# Designing a minibinder against a bacterial tRNA methyltransferase

A methionine on one of the target's helices sits at the heart of this site, with a cysteine beside it and polar and charged residues farther out. The target is a bacterial tRNA (cytidine(34)-2'-O)-methyltransferase, and the binder is a 64-residue protein with two helices. All structures and outcomes here come from computational prediction, and none has been tested by experiment.

Target sequence: MSHIAQEKTLKIALYQPDIPQNLGAMMRLCACMGASLDIIEPCGFLWDARKIRQSAMDYYDKITITRHNSWNDFIDLYQGKHRIILMSTKTETPYADFKFQQDDILLAGRESAGVPENVHESVNNRICIPMKHGLRSLNIVNATSMILGEAIRQTEWTT

Starting binder: SDDEEKYKLYARLIEELFKDYQELRKKYRKTGDPKVREAFLRAMRALIAILMAFNDLGFGLSFH

Predicted starting complex, target first:
Amino acid sequence: MSHIAQEKTLKIALYQPDIPQNLGAMMRLCACMGASLDIIEPCGFLWDARKIRQSAMDYYDKITITRHNSWNDFIDLYQGKHRIILMSTKTETPYADFKFQQDDILLAGRESAGVPENVHESVNNRICIPMKHGLRSLNIVNATSMILGEAIRQTEWTT
Amino acid sequence: SDDEEKYKLYARLIEELFKDYQELRKKYRKTGDPKVREAFLRAMRALIAILMAFNDLGFGLSFH
């Protein structure tokens, strides 16, 4: 009898993404690592299904993408069912100290603007990547890659 | 061009590491073997590193 990991999947959620290149990179990250991707509209660019498939390249069939018309629609679907964890520079909890669960949602804000205050206050969990004094934040896709890697490390095989 | 050659190199490396990652993840899920876990985590970290390097070069399917 095999010990099959639960079919629960970590989720990446993007709040109103404005940079198409970062969306493409997030799709590739999620497809490669086995996470689903949620988009919280509106985007700051036109959504083109042909370009989305091109961005996923050979990995398209490995990714589940869910689009939400608004923050409220996203919260209505997931709050109370999944933990929503904001990746933010406005918190002191290092991601390596956070205890992840198999079906957590990692929420990324807009690259230059983050999330609005009402969004920030409405999530119960916030984590950061600690940076040395004076260093700029990592690119959001690279930060998400590091945090997702730690979440997978913690949750892959939780018997 | 140099950019095109770099893109092809990174795409090939990502594909190779992705295949290793998937096979080791599957094996770890079936066995729970600590030696397999070590290999799986090394494959994961390598895949993450190459994805991050690829992102830093600006090749992230720029036609969006």

Each candidate carries substitutions in the binder and is compared with the reference, the best design up to that point.

## 1. L47→Q

Binder L47, in helix 2, rests against target M33. With glutamine there, predicted affinity falls. Q47 reaches target C32 and M33, but binder F18 loses target Y59 and binder M44 loses M33. A polar amide probably suits these sulfur-containing, nonpolar neighbors less well than leucine does.

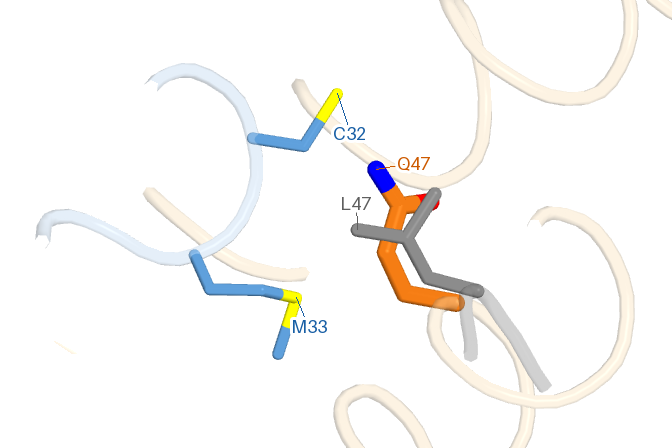
L47→Q beside target C32 and M33, with the old side chain in gray, the new one in orange and target residues in blue. These views use one predicted model apiece and draw its polar contacts as dashes; the text counts only contacts that most of the models share.

## 2. L41→D

Binder L41, in helix 2, lies against target R153. Predicted binding is much weaker with aspartate, and the complex has no reliable pose. An acid near an arginine looks attractive, but leucine may be covering the nonpolar stretch of that side chain, which a short, charged group cannot do.

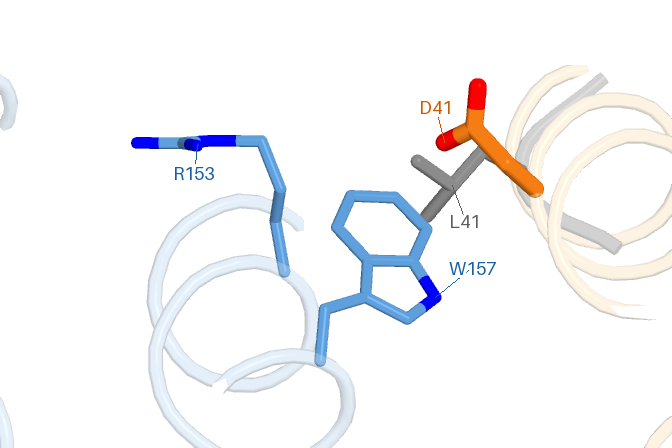
L41→D with target R153 and W157.

## 3. E15→A

Binder E15, in helix 1, sits near target D58, another negative charge. The alanine candidate comes out ahead in the prediction and becomes the reference. A15 only grazes target Y59, while binder R29 gains a salt bridge to target E7. Relief of charge repulsion is the likely benefit.

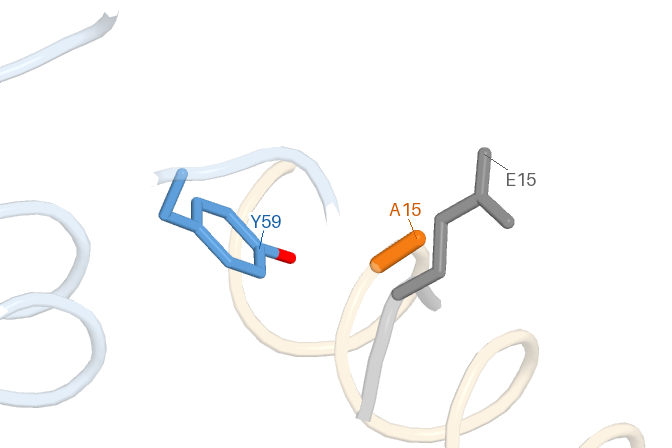
E15→A near target Y59.

## 4. I48→V

Binder I48, in helix 2, presses on target M33 and S145. Predicted affinity is lower with valine. V48 keeps the same partners, so the contacts alone do not explain the drop. Being one carbon smaller, it may fill the space less snugly.

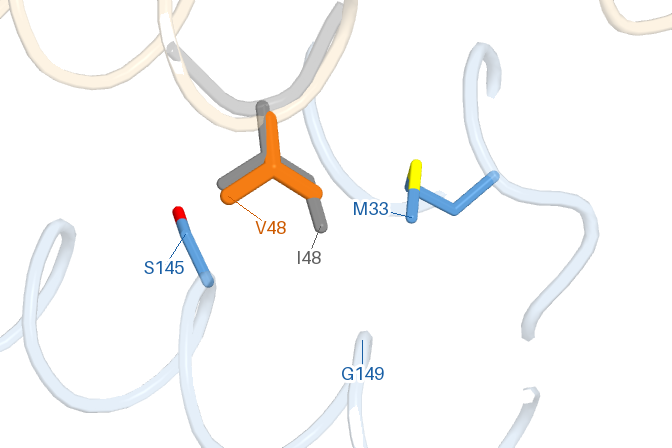
I48→V among target M33, S145 and G149.

## 5. I14→L + D56→M

Binder I14, in helix 1, leans on target Y59, and binder D56, in helix 2, hydrogen-bonds to target N142. The pair underperforms in silico. L14 still meets Y59, whereas M56 merely brushes N142. The missing hydrogen bond is a plausible cause, though the altered branching at position 14 could also contribute.

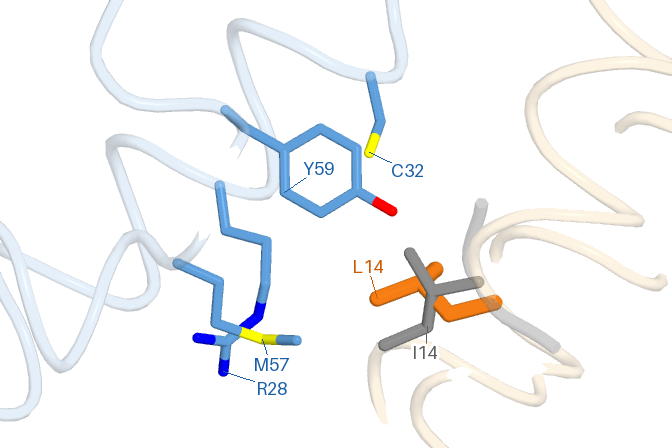
I14→L with target R28, C32, M57 and Y59.

## 6. R29→M + L51→A

Binder R29, in helix 1, forms salt bridges with target E7 and E156. Binder L51, in helix 2, nestles against target L29 and C32. Predicted affinity falls sharply, and the binder cannot be placed with confidence. Methionine removes a positive charge and alanine removes nonpolar bulk; either loss could be responsible.

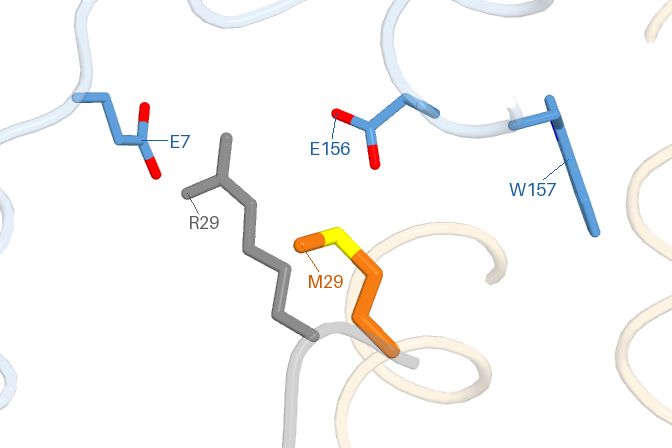
R29→M with target E7, E156 and W157.

## 7. R29→Q + L47→I

Binder R29 pairs with target E7 and E156, while binder L47 touches target C32 and M33 in this reference. The candidate comes out far behind in the prediction, with no dependable pose. Glutamine can hydrogen-bond but cannot form a salt bridge, and isoleucine branches closer to the backbone than leucine. Their effects cannot be separated here.

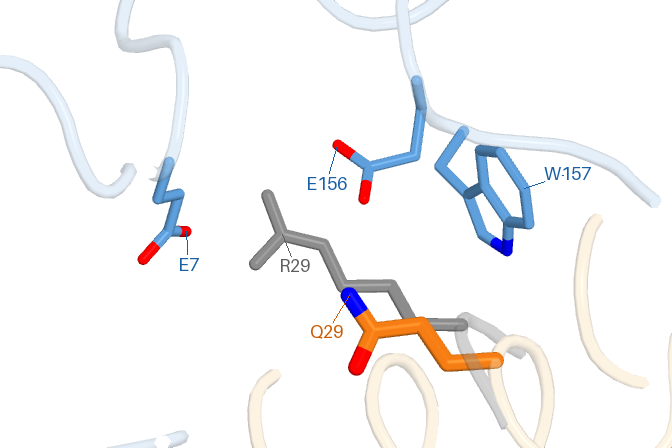
R29→Q, laid onto the reference pose, with target E7, E156 and W157.

## 8. M44→F + L47→D

Binder M44, in helix 2, fits among target M33, G149 and I152, and binder L47 adjoins target C32 and M33. Predicted binding is far weaker, and the pose is uncertain. A rigid ring may not fit where flexible methionine does, and aspartate would bury a charge. The latter reading agrees with the poor showing of polar glutamine at position 47.

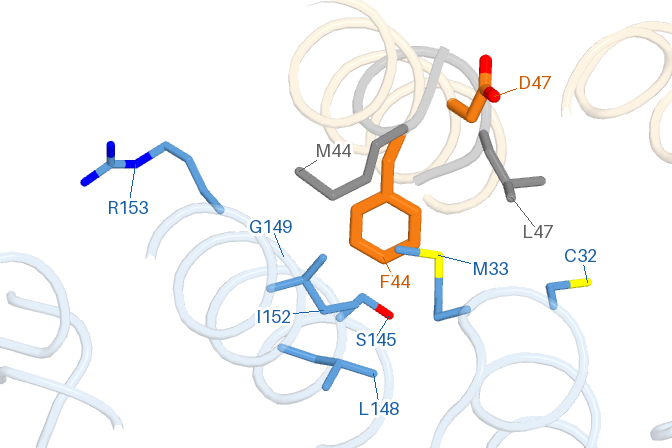
M44→F + L47→D, laid onto the reference pose, amid target C32, M33, G149, I152 and their neighbors.

## 9. D56→N + F59→Q

Binder D56 hydrogen-bonds to target N142, while binder F59, farther along helix 2, has no lasting contact with the target. Predicted affinity rises, and both substitutions enter the reference.

N56 keeps the bond to N142, and Q59 lightly touches target N139. Binder N55 exchanges its hydrogen bond to target R28 for one to N139. Neutral amides seem to suit this asparagine-rich patch, although neither substitution can take the credit alone.

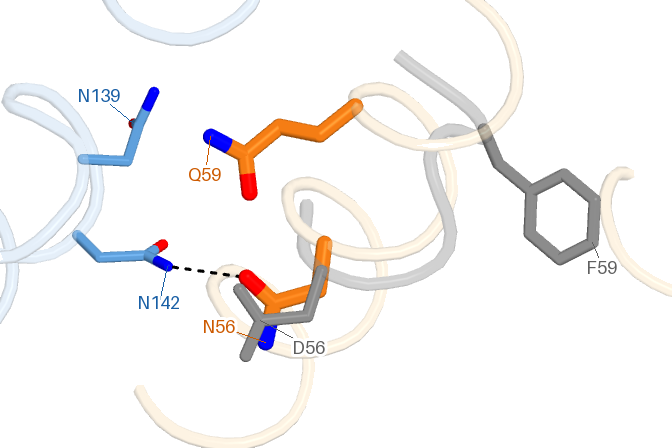
D56→N + F59→Q beside target N139 and N142.

## 10. L51→F + N55→F

Binder L51 contacts target R28, L29 and C32. One turn along helix 2, binder N55 hydrogen-bonds to target N139 and N142 and rests on V141. With both phenylalanines, predicted affinity is much lower and no trustworthy pose emerges. The rings may crowd the interface, and F55 cannot reproduce the amide's hydrogen bonds.

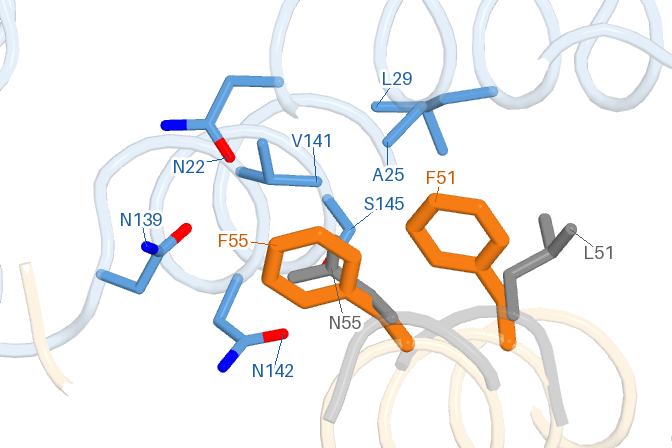
L51→F + N55→F with target L29, N139, V141, N142 and nearby residues.

## 11. R29→D + F54→Y

Binder R29 bridges target E7 and E156, and binder F54, in helix 2, lies on target R28 and M57. This combination underperforms badly in silico.

Y54 keeps both partners, but D29 only skims target S2. Binder Q59 gains a hydrogen bond to target N22, yet binder Y21 and R37 lose theirs to the backbone of target M33 and R153, and binder R25 no longer packs against E156. Placing an acid near the glutamates is the likelier culprit, though it is not tested alone.

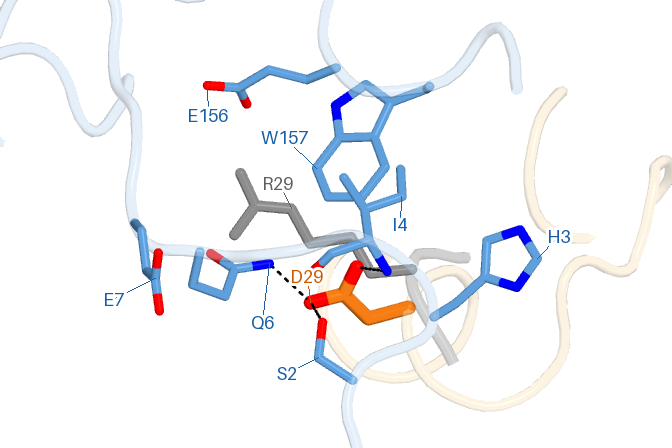
R29→D with target S2, E7, E156, W157 and nearby residues.

## 12. F54→H + S62→A

Binder F54 covers target R28 and M57, while binder S62, near the end of helix 2, makes no consistent target contact. Predicted binding is stronger, and this candidate becomes the reference.

H54 retains only R28, and A62 just reaches target Q21. Binder Q59 gains a hydrogen bond to target N22, while binder L51 loses R28. These shifts do not clearly explain the gain. Alanine may steady the helix, or the smaller, more polar ring may suit its surroundings.

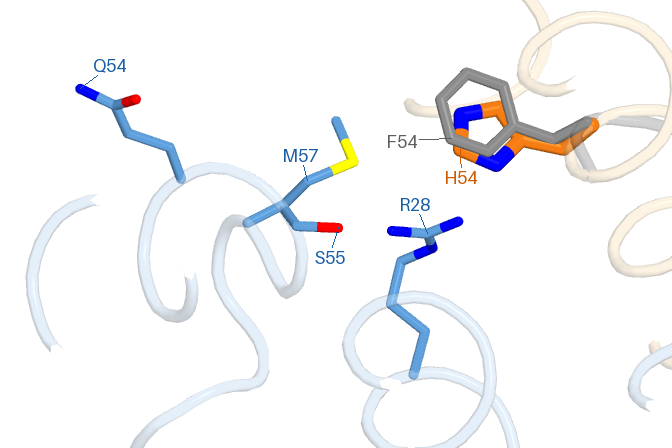
F54→H with target R28, Q54, S55 and M57.

## 13. I48→V + N56→S

Binder I48 sits on target M33 and S145, and binder N56 hydrogen-bonds to target N142. The candidate comes out behind in the prediction. Both new residues keep those contacts, although binder R29 loses its salt bridge to target E7. Valine is the natural suspect, given its result in candidate 4.

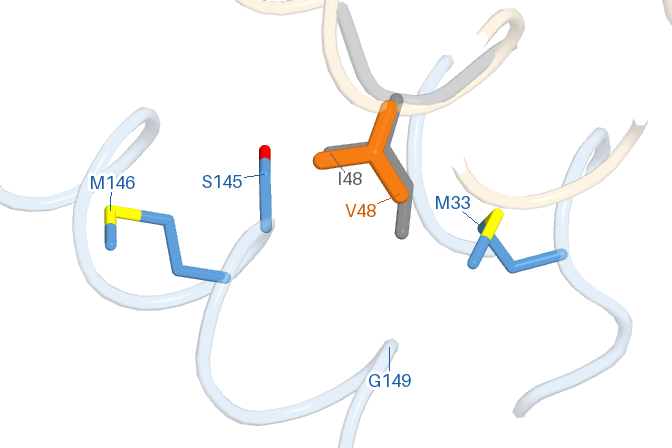
I48→V with target M33, S145, M146 and G149.

## 14. I48→V

Binder I48, against target M33 and S145, is now replaced on its own in the current reference. Predicted affinity falls steeply. V48 has the same partners, but its neighbors rearrange: binder L47 loses M33, binder L51 picks up M33 and target R28, and binder M44 reaches target R153. The core may be shifting around a gap that isoleucine fills.

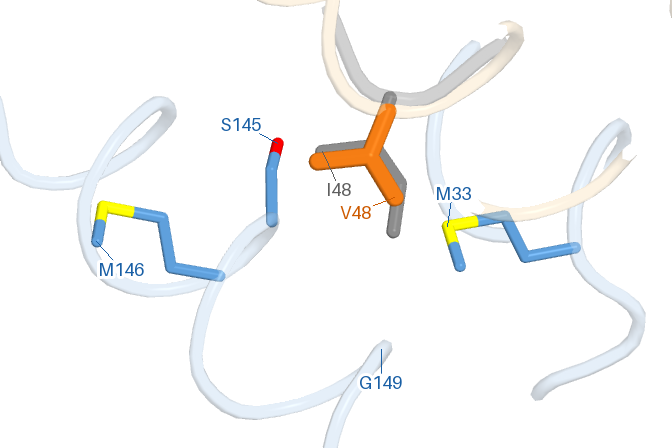
I48→V surrounded by target M33, S145, M146 and G149.

## 15. N56→S

Binder N56 hydrogen-bonds to target N142. With serine, predicted affinity is essentially unchanged, and the reference stays. S56 preserves the bond, suggesting that a small hydroxyl serves about as well as an amide. This also points to valine as the cause of the decline in candidate 13.

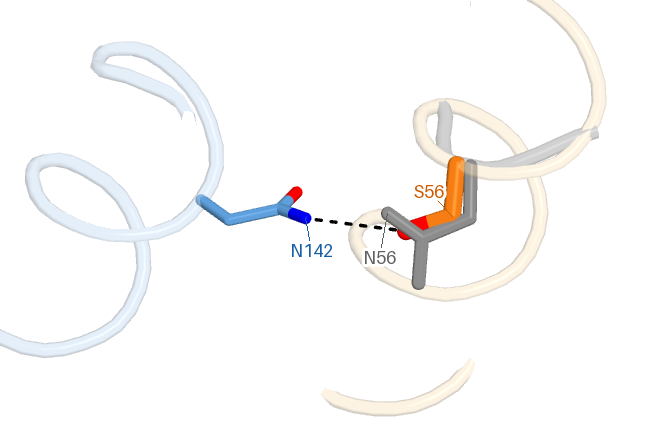
N56→S beside target N142.

## 16. L61→I + H64→Q

Binder L61 lies late in helix 2 and H64 in the tail beyond it; neither keeps up a contact with the target. The candidate draws about level in the prediction and is not carried forward. I61 and Q64 also stay clear of the target, which probably explains the indifference.

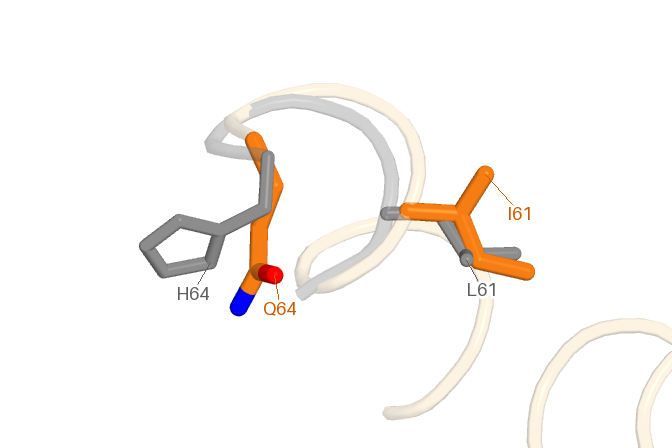
L61→I + H64→Q, with no target residue close enough to draw.

## 17. Y7→S + R25→E

In helix 1, binder Y7 glances off target R28. Binder R25 hydrogen-bonds to the backbone of target M33 and lies along target E156, forming a salt bridge with it. Predicted binding is much weaker after these substitutions.

The pose shifts, and neither S7 nor E25 holds on to the target. Binder Y28 loses E156, and binder R29 loses its salt bridges to target E7 and E156. Charge reversal beside E156 probably drives this, though a role for the missing tyrosine cannot be excluded.

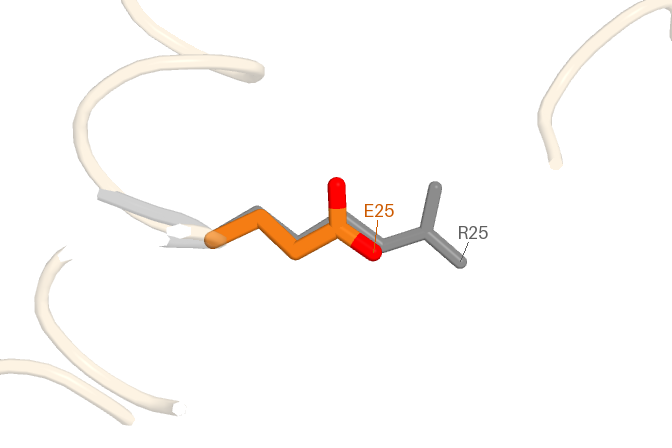
R25→E, with the old binder laid onto the new pose and no target residue close enough to draw.

## 18. Y28→L + F63→S

Binder Y28, in helix 1, rests on target E156 and W157, while binder F63, ending helix 2, has no regular target partner. Predicted affinity stays about the same, so the reference is retained. L28 touches only E156, S63 remains free, and binder R37 now meets W157. That contact may make up for the lost ring.

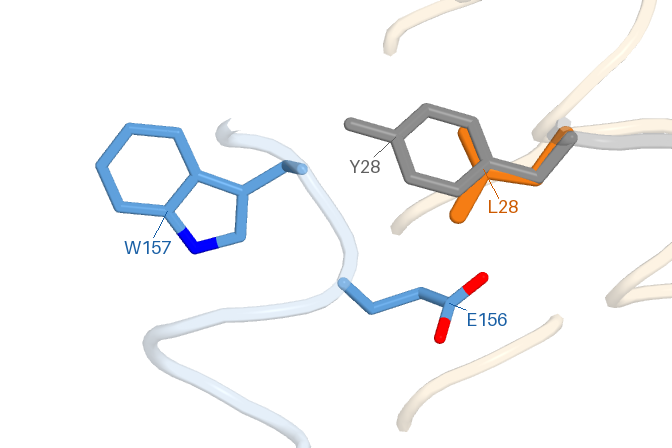
Y28→L next to target E156 and W157.

## The resulting design

The best design overall is candidate 12, which carries E15→A + F54→H + D56→N + F59→Q + S62→A. Its predicted affinity is much higher than that of the starting binder, and its interface is modelled with confidence.

Final binder: SDDEEKYKLYARLIAELFKDYQELRKKYRKTGDPKVREAFLRAMRALIAILMAHNNLGQGLAFH

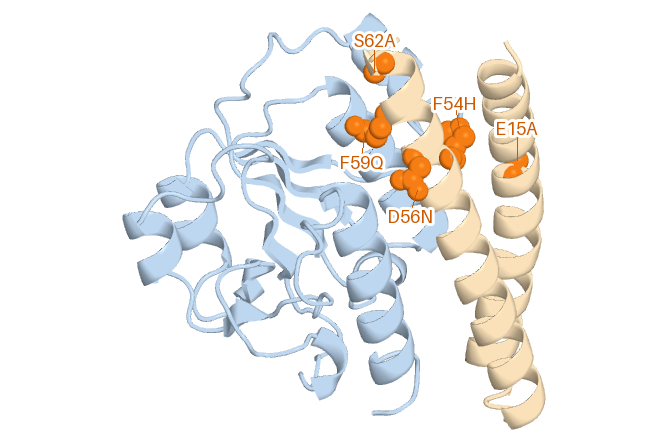
The whole final complex, with the target in pale blue, the binder in pale orange and the side chains that differ from the start as orange spheres.

## What this target wants

The predictions favor a closely fitted nonpolar core around target C32 and M33, supplied by binder F18, Y21, M44, L47, I48 and L51. Binder L41 extends it toward target R153, and M52 toward target M146. The clearest evidence is for isoleucine over valine at position 48 and for leucine over polar replacements at 41 and 47. Candidates that resize positions 44 or 51 also fare poorly, though always with a second substitution.

Facing target E7 and E156, the predictions favor the long, positive side chains of binder R25 and R29. Every candidate that replaces either does far worse, again in paired changes. Near target N22, N139 and N142, they favor neutral hydrogen-bonding groups: binder N55, Q59, and asparagine or serine at 56. Histidine at 54 and alanine at 62 are favored as a pair, while binder positions 28, 61, 63 and 64 appear tolerant of the changes tried.

The features to avoid, on these predictions, are acids at binder position 15 or facing the target's glutamates, gaps or buried polar groups in the core, and bulky nonpolar side chains in place of the hydrogen bonds to target N142.